# Nanobody mutations against a Niabella helix-turn-helix domain-containing protein

Target sequence: MKYFRTQLHLSQRELAAFLGISQSLLSMYEKDLRELPAGASLKLSQLQLQLQQFQRQKPAPDPKRSLHTQKSMLKLEKLLNRQILKAENDAERLGDVLDKMKEQQKQLELKLAFIKRLMEKDGPWPEDMSWMRNTALDARADLDGCDTAQQQPVIYKLLLLKAKLEVARQMQEIVKNNYRENRRRRVCED

Starting nanobody, numbered sequentially like the target: QVQLQESGGGTVQPGGSLKLSCSAAPELFILLQSIGWFRQAPGQEREFVAGIKLISRTTYYADSVKGRFTISRDNAMNAVYLQMNSVKAEDTAVYYCAASFSGKWLGDGGEYSYWGQGTQVTVSS

Co-folded model of the target and the binder:
Amino acid sequence: MKYFRTQLHLSQRELAAFLGISQSLLSMYEKDLRELPAGASLKLSQLQLQLQQFQRQKPAPDPKRSLHTQKSMLKLEKLLNRQILKAENDAERLGDVLDKMKEQQKQLELKLAFIKRLMEKDGPWPEDMSWMRNTALDARADLDGCDTAQQQPVIYKLLLLKAKLEVARQMQEIVKNNYRENRRRRVCED
Amino acid sequence: QVQLQESGGGTVQPGGSLKLSCSAAPELFILLQSIGWFRQAPGQEREFVAGIKLISRTTYYADSVKGRFTISRDNAMNAVYLQMNSVKAEDTAVYYCAASFSGKWLGDGGEYSYWGQGTQVTVSS
């Protein structure tokens, strides 16, 4: 009983009005505390049969609701397109930042290793050790700005954008499939 | 360090087909933004063949291979493929894959930070 009413999104007030009974009586009936008058019981049974017969048929879509649904689908598609474009651009920008950091890290690590090699005992320029120590210190400081630890926040943001893109593209496919289904139903029903 | 692995090279008859693969470790592949294929024949300069932006999936082709070659990605295998159809003698070359974390398309003259070792493709009767 309650399932039938809620299936049609009918309030107790609406259904009781149709049956010609009080909302109180309908509420008690739905709780199995009272029986409906014979007239209301018959009218309810007839309504249930009409719904069953209607559900066996392939109902024609309401043209005004179909057009509204189509406009809503197009609005969502436009929003998704904008969000995808923005996320793609942001991901490209973060990829450029990450590429720069990785290249700089590679160059600085080579520089540091090379200078450490030159500072070894019996190296070719013992008189230039102050320059080598200072240059190595600067290279280590520069690495703090582009190393793996500094790259991780950028990687995290990039992965979030990739996840966002995946979801948005899945939603685009859902919207496209629903639009095709709505059009196919219209064609079949004339 | 990014290590790119090329595979699928070999000998093929004119008019035949061959599929090249470029892959990287999964933790690095997910971060790559651009992958391109280049080739170099003996005595020739290295030339661009095809490229793909992995985020947008936009593809690019040299005029000499348009309609015959297709570049695609495989998320499950962490790989990019170059499908070579209707191959010609002039397609004989060492094929290199190149990759970048840059989101910009670097084209045939762009700087790719990472290069594979190359795989030989020979088109012969």

All structures and binding changes here are a model's predictions, not measurements.

## L31F

Leu31 in CDR1 rests against target Leu98 and Ile155. What does a larger, aromatic side chain do here?

Prediction: Computed binding goes down, and the mutant has no reliable docked position. The ring may fit this hydrophobic patch less well than leucine.

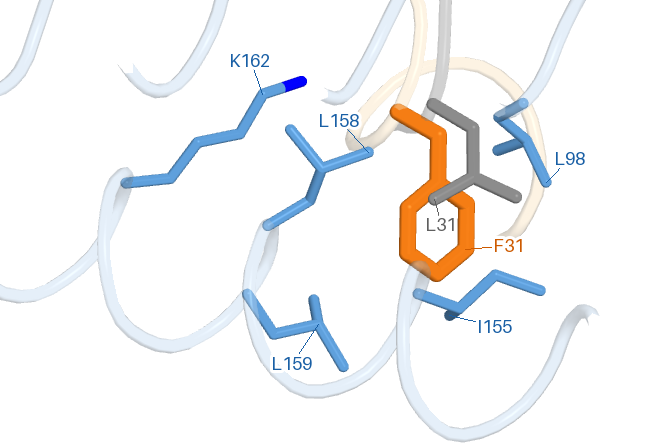
L31F near target Leu98, Ile155 and Leu159, with the old side chain gray, the new one orange and target residues blue. Here and below, any dashes link polar atoms that lie close in one sampled model; the text follows the consensus of the predictions, so the two can differ.

## S102D

Ser102 in CDR3 hydrogen-bonds to target Asp96 and lies against Asp99. How does aspartate compare?

Prediction: Computed binding drops, leaving the pose uncertain. The two target aspartates probably repel the added negative charge.

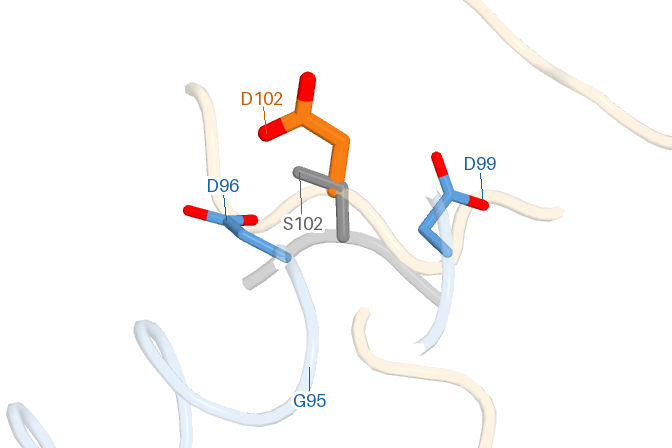
S102D, overlaid on the baseline pose, near target Asp96 and Asp99.

## S102R

What if Ser102 instead presents a positive arginine to those same target aspartates?

Prediction: Again computed binding falls, with no dependable pose. Complementary charge is not enough, perhaps because the site needs a small side chain.

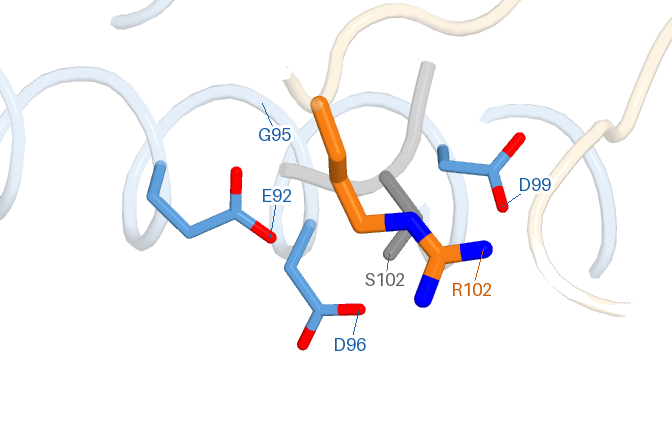
S102R near target Glu92, Asp96 and Asp99.

## I55Q

Ile55 in CDR2 touches target Glu88 and Lys162, and its backbone hydrogen-bonds to Arg169. Does polar glutamine suit these charged neighbors?

Prediction: The mutant's computed binding is lower and its placement unclear. Charged side chains have nonpolar stems, which a branched hydrocarbon may cover better.

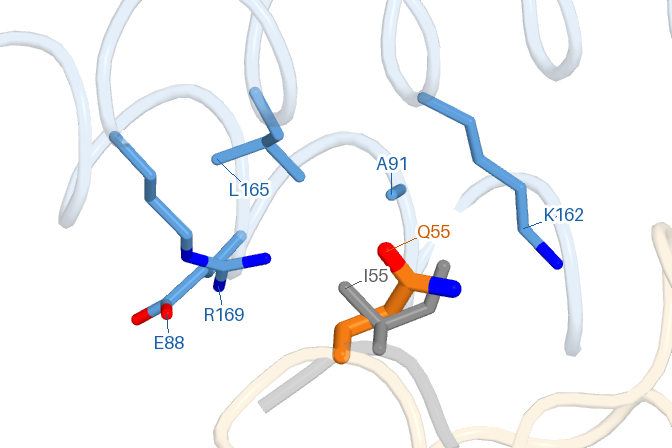
I55Q near target Glu88, Lys162 and Arg169.

## I55P + S102E + Y114H

Ile55 contacts target Glu88, Lys162 and Arg169, Ser102 meets Asp96 and Asp99, and CDR3's Tyr114 grazes Lys102. What happens when all three change?

Prediction: Computed binding declines, and no clear pose emerges. Proline could distort CDR2 or glutamate could repel the target aspartates, but the effects cannot be separated.

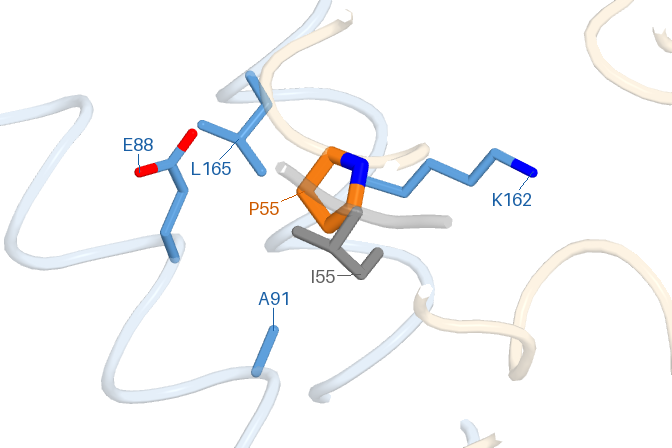
I55P near target Glu88, Ala91, Lys162 and Leu165.

## R57S + S100I + F101L

Arg57 in CDR2 sits near the like-charged target Arg169. In CDR3, Ser100 brushes target Asp99, while Phe101 lies against Asp99 and Lys102 and makes a backbone hydrogen bond to Asp99. How does this combination fare?

Prediction: Computed binding holds about level, so the baseline stays. Ser57 has no lasting contact, Ile100 still brushes target Asp99, and Leu101 keeps the packing without the hydrogen bond. Reduced repulsion may offset that loss.

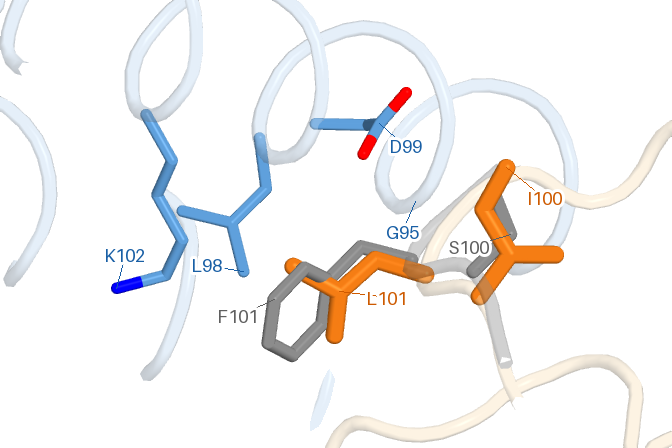
F101L and S100I near target Leu98, Asp99 and Lys102.

## I30L + L31I + S102N

Ile30 in CDR1 touches target Leu159 and hydrogen-bonds through its backbone to Lys162. Leu31 meets target Leu98 and Ile155, and Ser102 bonds to Asp96. What do three conservative swaps do?

Prediction: Together they lower computed binding and leave the docking unresolved. Shape may matter as much as chemical class, though no single mutation can be blamed.

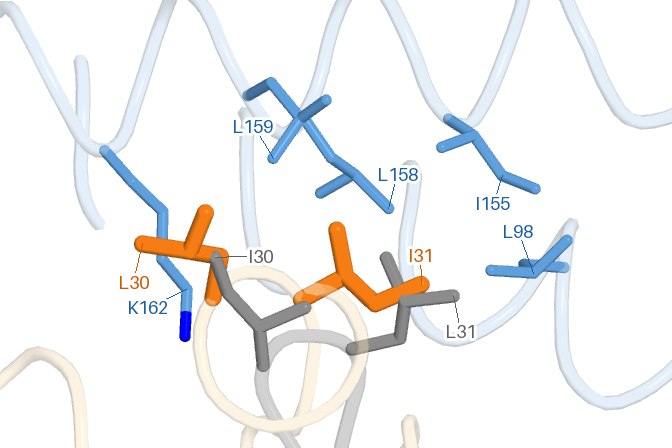
L31I and I30L near target Leu98, Ile155, Leu159 and Lys162.

## K104I

Lys104 in CDR3 makes only glancing contact with target Asp96. Does replacing it with isoleucine matter?

Prediction: Down goes computed binding, with no trustworthy pose. So faint a contact hardly explains this, although positive charge may attract the acidic surface from a distance.

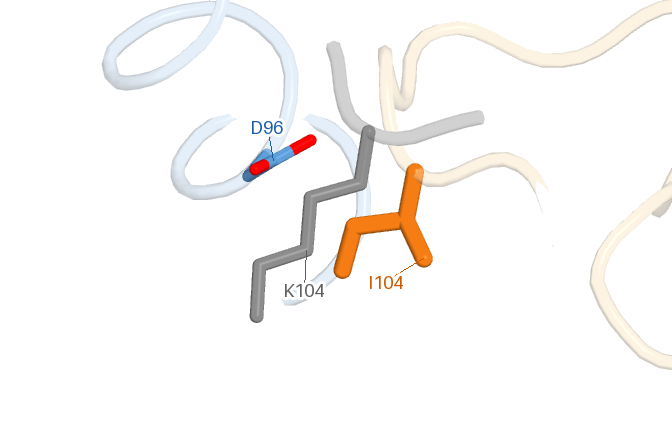
K104I near target Asp96.

## Q33N

Gln33 in CDR1 hydrogen-bonds to the backbone of target Ala91 and rests on Gly95. What follows from shortening it by one carbon?

Prediction: Computed binding goes up, making this mutant the baseline. Asn33 hydrogen-bonds to target Glu92 instead, while Ile55 gains packing against Glu92 and Arg57 against Arg169. The shorter amide may let CDR2 settle closer.

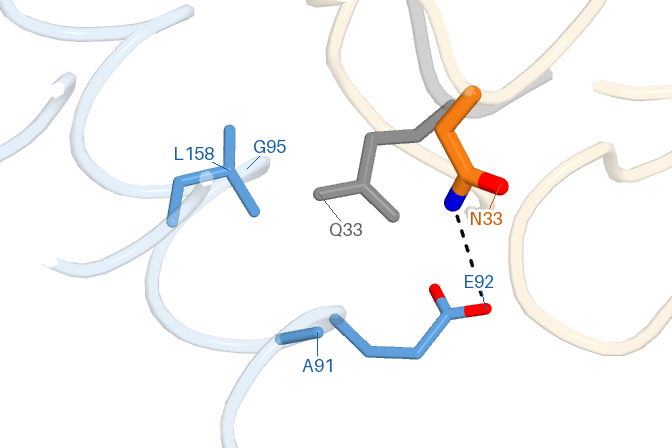
Q33N near target Ala91, Glu92 and Gly95.

## N33T

Asn33 now hydrogen-bonds to target Glu92. How does threonine, also small and polar, compare?

Prediction: Computed binding slips below the baseline. Thr33 loses the bond and only skims target Gly95, probably because its hydroxyl cannot reach as far as the amide.

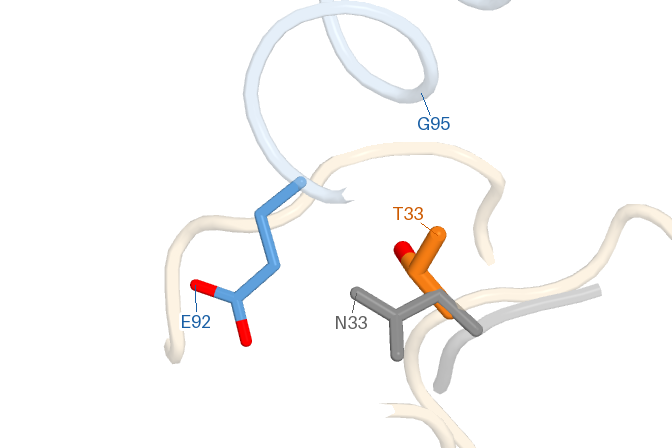
N33T near target Glu92 and Gly95.

## L31S

In this baseline, Leu31 nestles against target Ile155 and Leu159. What does a small, polar serine do there?

Prediction: Computed binding plunges, and the pose becomes uncertain. Serine likely leaves the hydrophobic patch uncovered. Taken with L31F, this suggests a need for both nonpolar character and leucine's size.

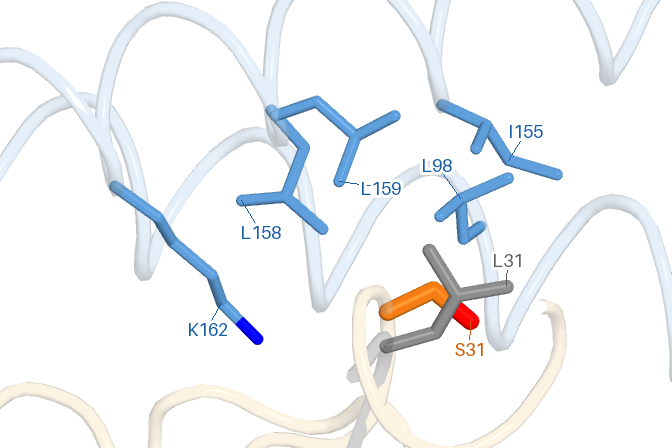
L31S near target Ile155, Leu158 and Leu159.

## R57K

Arg57 lies against target Arg169 despite their shared charge. Is lysine equivalent?

Prediction: With lysine, computed binding decreases. The like charges remain close, but the packing disappears. Arginine's flat guanidinium group may stack against another arginine in a way lysine cannot.

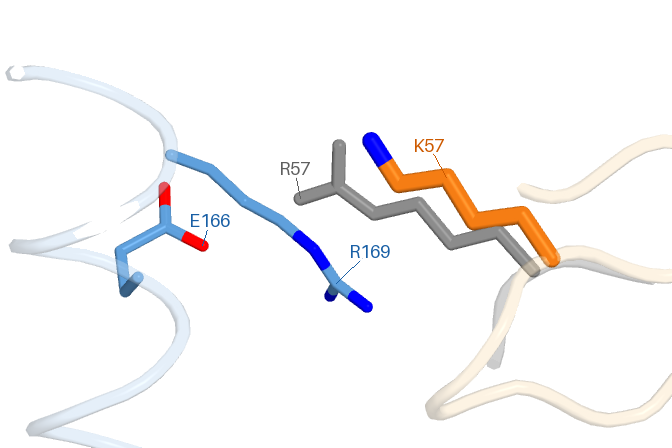
R57K near target Glu166 and Arg169.

## S100D

Ser100 only brushes target Asp99. What is the effect of aspartate at this edge position?

Prediction: The result is weaker computed binding. Asp100 sits near the like-charged target Asp99, and Ser102 loses its contacts with Asp96 and Asp99. Those costs apparently outweigh the gains, which include a salt bridge from Lys104 to target Asp96.

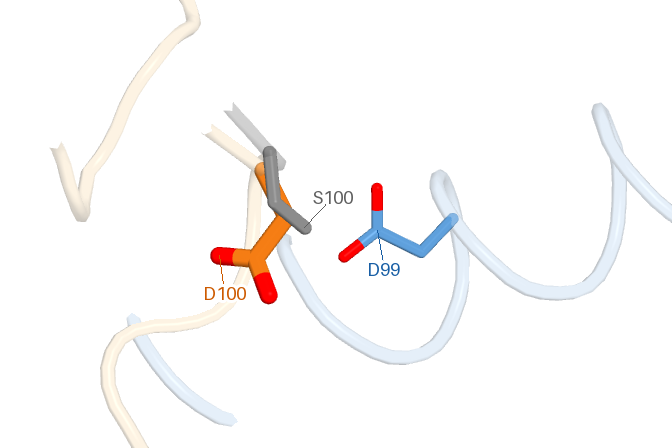
S100D near target Asp99.

## I30T + L32E + S102A

Ile30 touches target Leu159, and the backbones of both Ile30 and Leu32 hydrogen-bond to target Lys162. Ser102 meets target Asp96 and Asp99. What comes of a more polar CDR1 plus the loss of Ser102's hydroxyl?

Prediction: Computed binding falls steeply, without a settled pose. Lost hydrophobic packing, added charge and a missing hydrogen bond could each contribute.

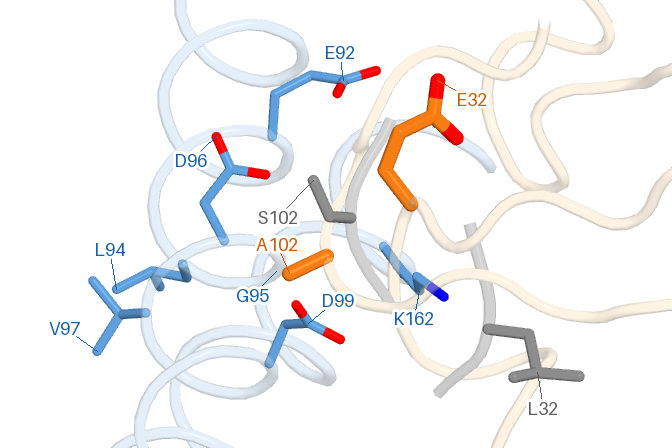
S102A and L32E, overlaid on the baseline pose, near target Asp96, Asp99 and Lys162.

## S102P

Ser102 hydrogen-bonds to target Asp96 and fits against both Asp96 and Asp99. How does compact, rigid proline fare?

Prediction: A large drop in computed binding follows, and the mutant cannot be placed reliably. Proline removes the hydroxyl and backbone NH, and may bend CDR3 out of position.

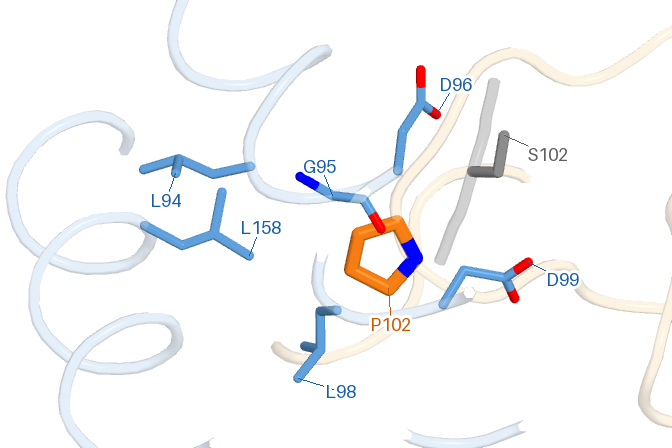
S102P, overlaid on the baseline pose, near target Gly95, Asp96 and Asp99.

## S56R

Ser56 in CDR2 makes only marginal contact with target Glu88, Glu92 and Arg169. What does arginine do among these mixed charges?

Prediction: Computed binding rises, and S56R joins Q33N in the baseline. Arg56 lies along target Glu88 and Glu92, forms salt bridges with both and hydrogen-bonds to Asn89. Its length probably brings positive charge to acids that serine scarcely reaches.

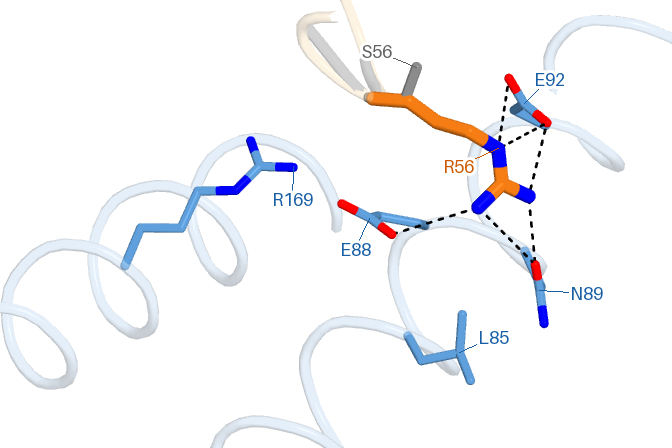
S56R near target Glu88, Asn89 and Glu92.

## I55V + G103S + G109E

Ile55 contacts target Glu88, Ala91, Glu92, Lys162 and Arg169. In CDR3, Gly103's backbone hydrogen-bonds to target Asp96, while Gly109 has no lasting contact. What do these mutations do together?

Prediction: Computed binding climbs, and all three enter the baseline. Val55 keeps its contacts except target Lys162. Ser103 touches target Glu92 and adds a side-chain hydrogen bond to Asp96, while Ser102 loses its own. Leu31 picks up target Leu158, and Glu109 stays off the interface. A closer fit is plausible, but no mutation can take individual credit.

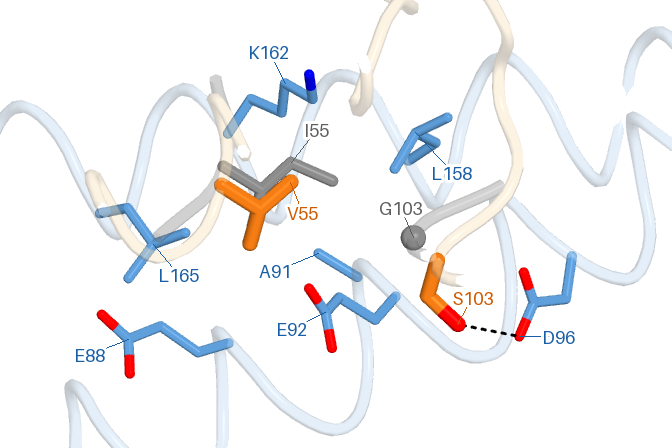
I55V and G103S near target Glu88, Ala91, Glu92 and Asp96.

## L32D

Leu32 hydrogen-bonds through its backbone to target Lys162. What happens with a negative side chain near that lysine?

Prediction: Computed binding goes down sharply, and no convincing pose remains. The backbone contact alone does not explain this; leucine may help hold CDR1 in shape.

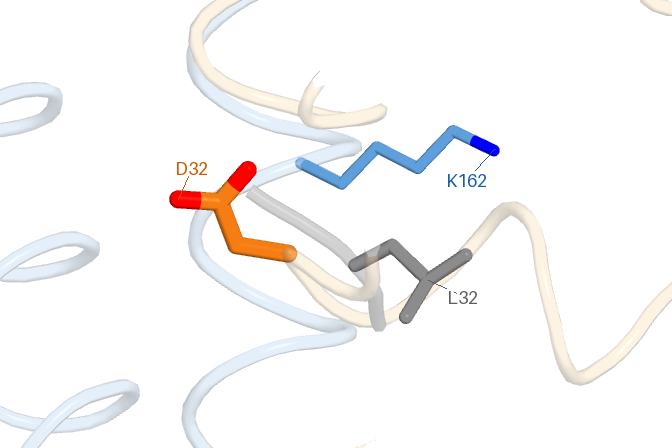
L32D near target Lys162.

## What this target wants from a binder

The best design carries Q33N + I55V + S56R + G103S + G109E. Its computed binding is far above the starting nanobody's, though the modelled interface is only moderately certain.

Final sequence: QVQLQESGGGTVQPGGSLKLSCSAAPELFILLNSIGWFRQAPGQEREFVAGIKLVRRTTYYADSVKGRFTISRDNAMNAVYLQMNSVKAEDTAVYYCAASFSSKWLGDEGEYSYWGQGTQVTVSS

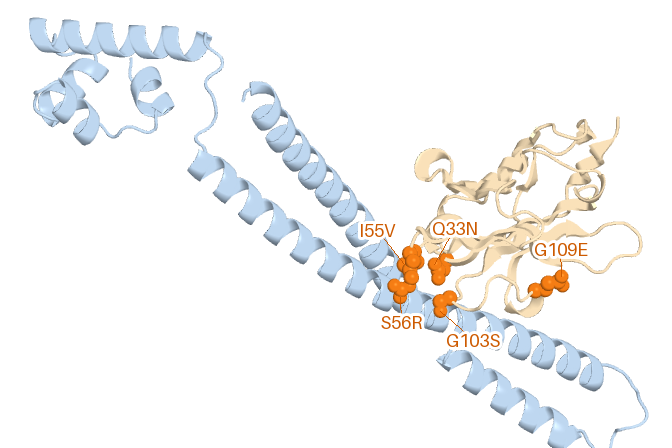
The final complex, with the target pale blue, the nanobody pale orange and side chains changed from the start as orange spheres.

In CDR1, the predictions favor hydrophobic Ile30 and Leu31 against target Ile155, Leu158 and Leu159. They also favor keeping Leu32, whose backbone joins Ile30's in bonding to target Lys162, and using Asn33 to reach target Glu92.

In CDR2, they favor a branched nonpolar residue at 55, Arg56 pairing with target Glu88 and Glu92, and arginine over lysine at 57, where it finally contacts target Glu166 and Arg169.

In CDR3, they favor a hydrophobic residue at 101 and small serines at 100, 102 and 103 along target Asp96 and Asp99, although Ser103 is tested only in combination. Lys104 is worth keeping.

The predictions argue against acids at nanobody positions 32, 100 and 102, serine or phenylalanine at 31, threonine at 33, glutamine at 55, and arginine or proline at 102. Positive charge appears to help where the side chain also fits.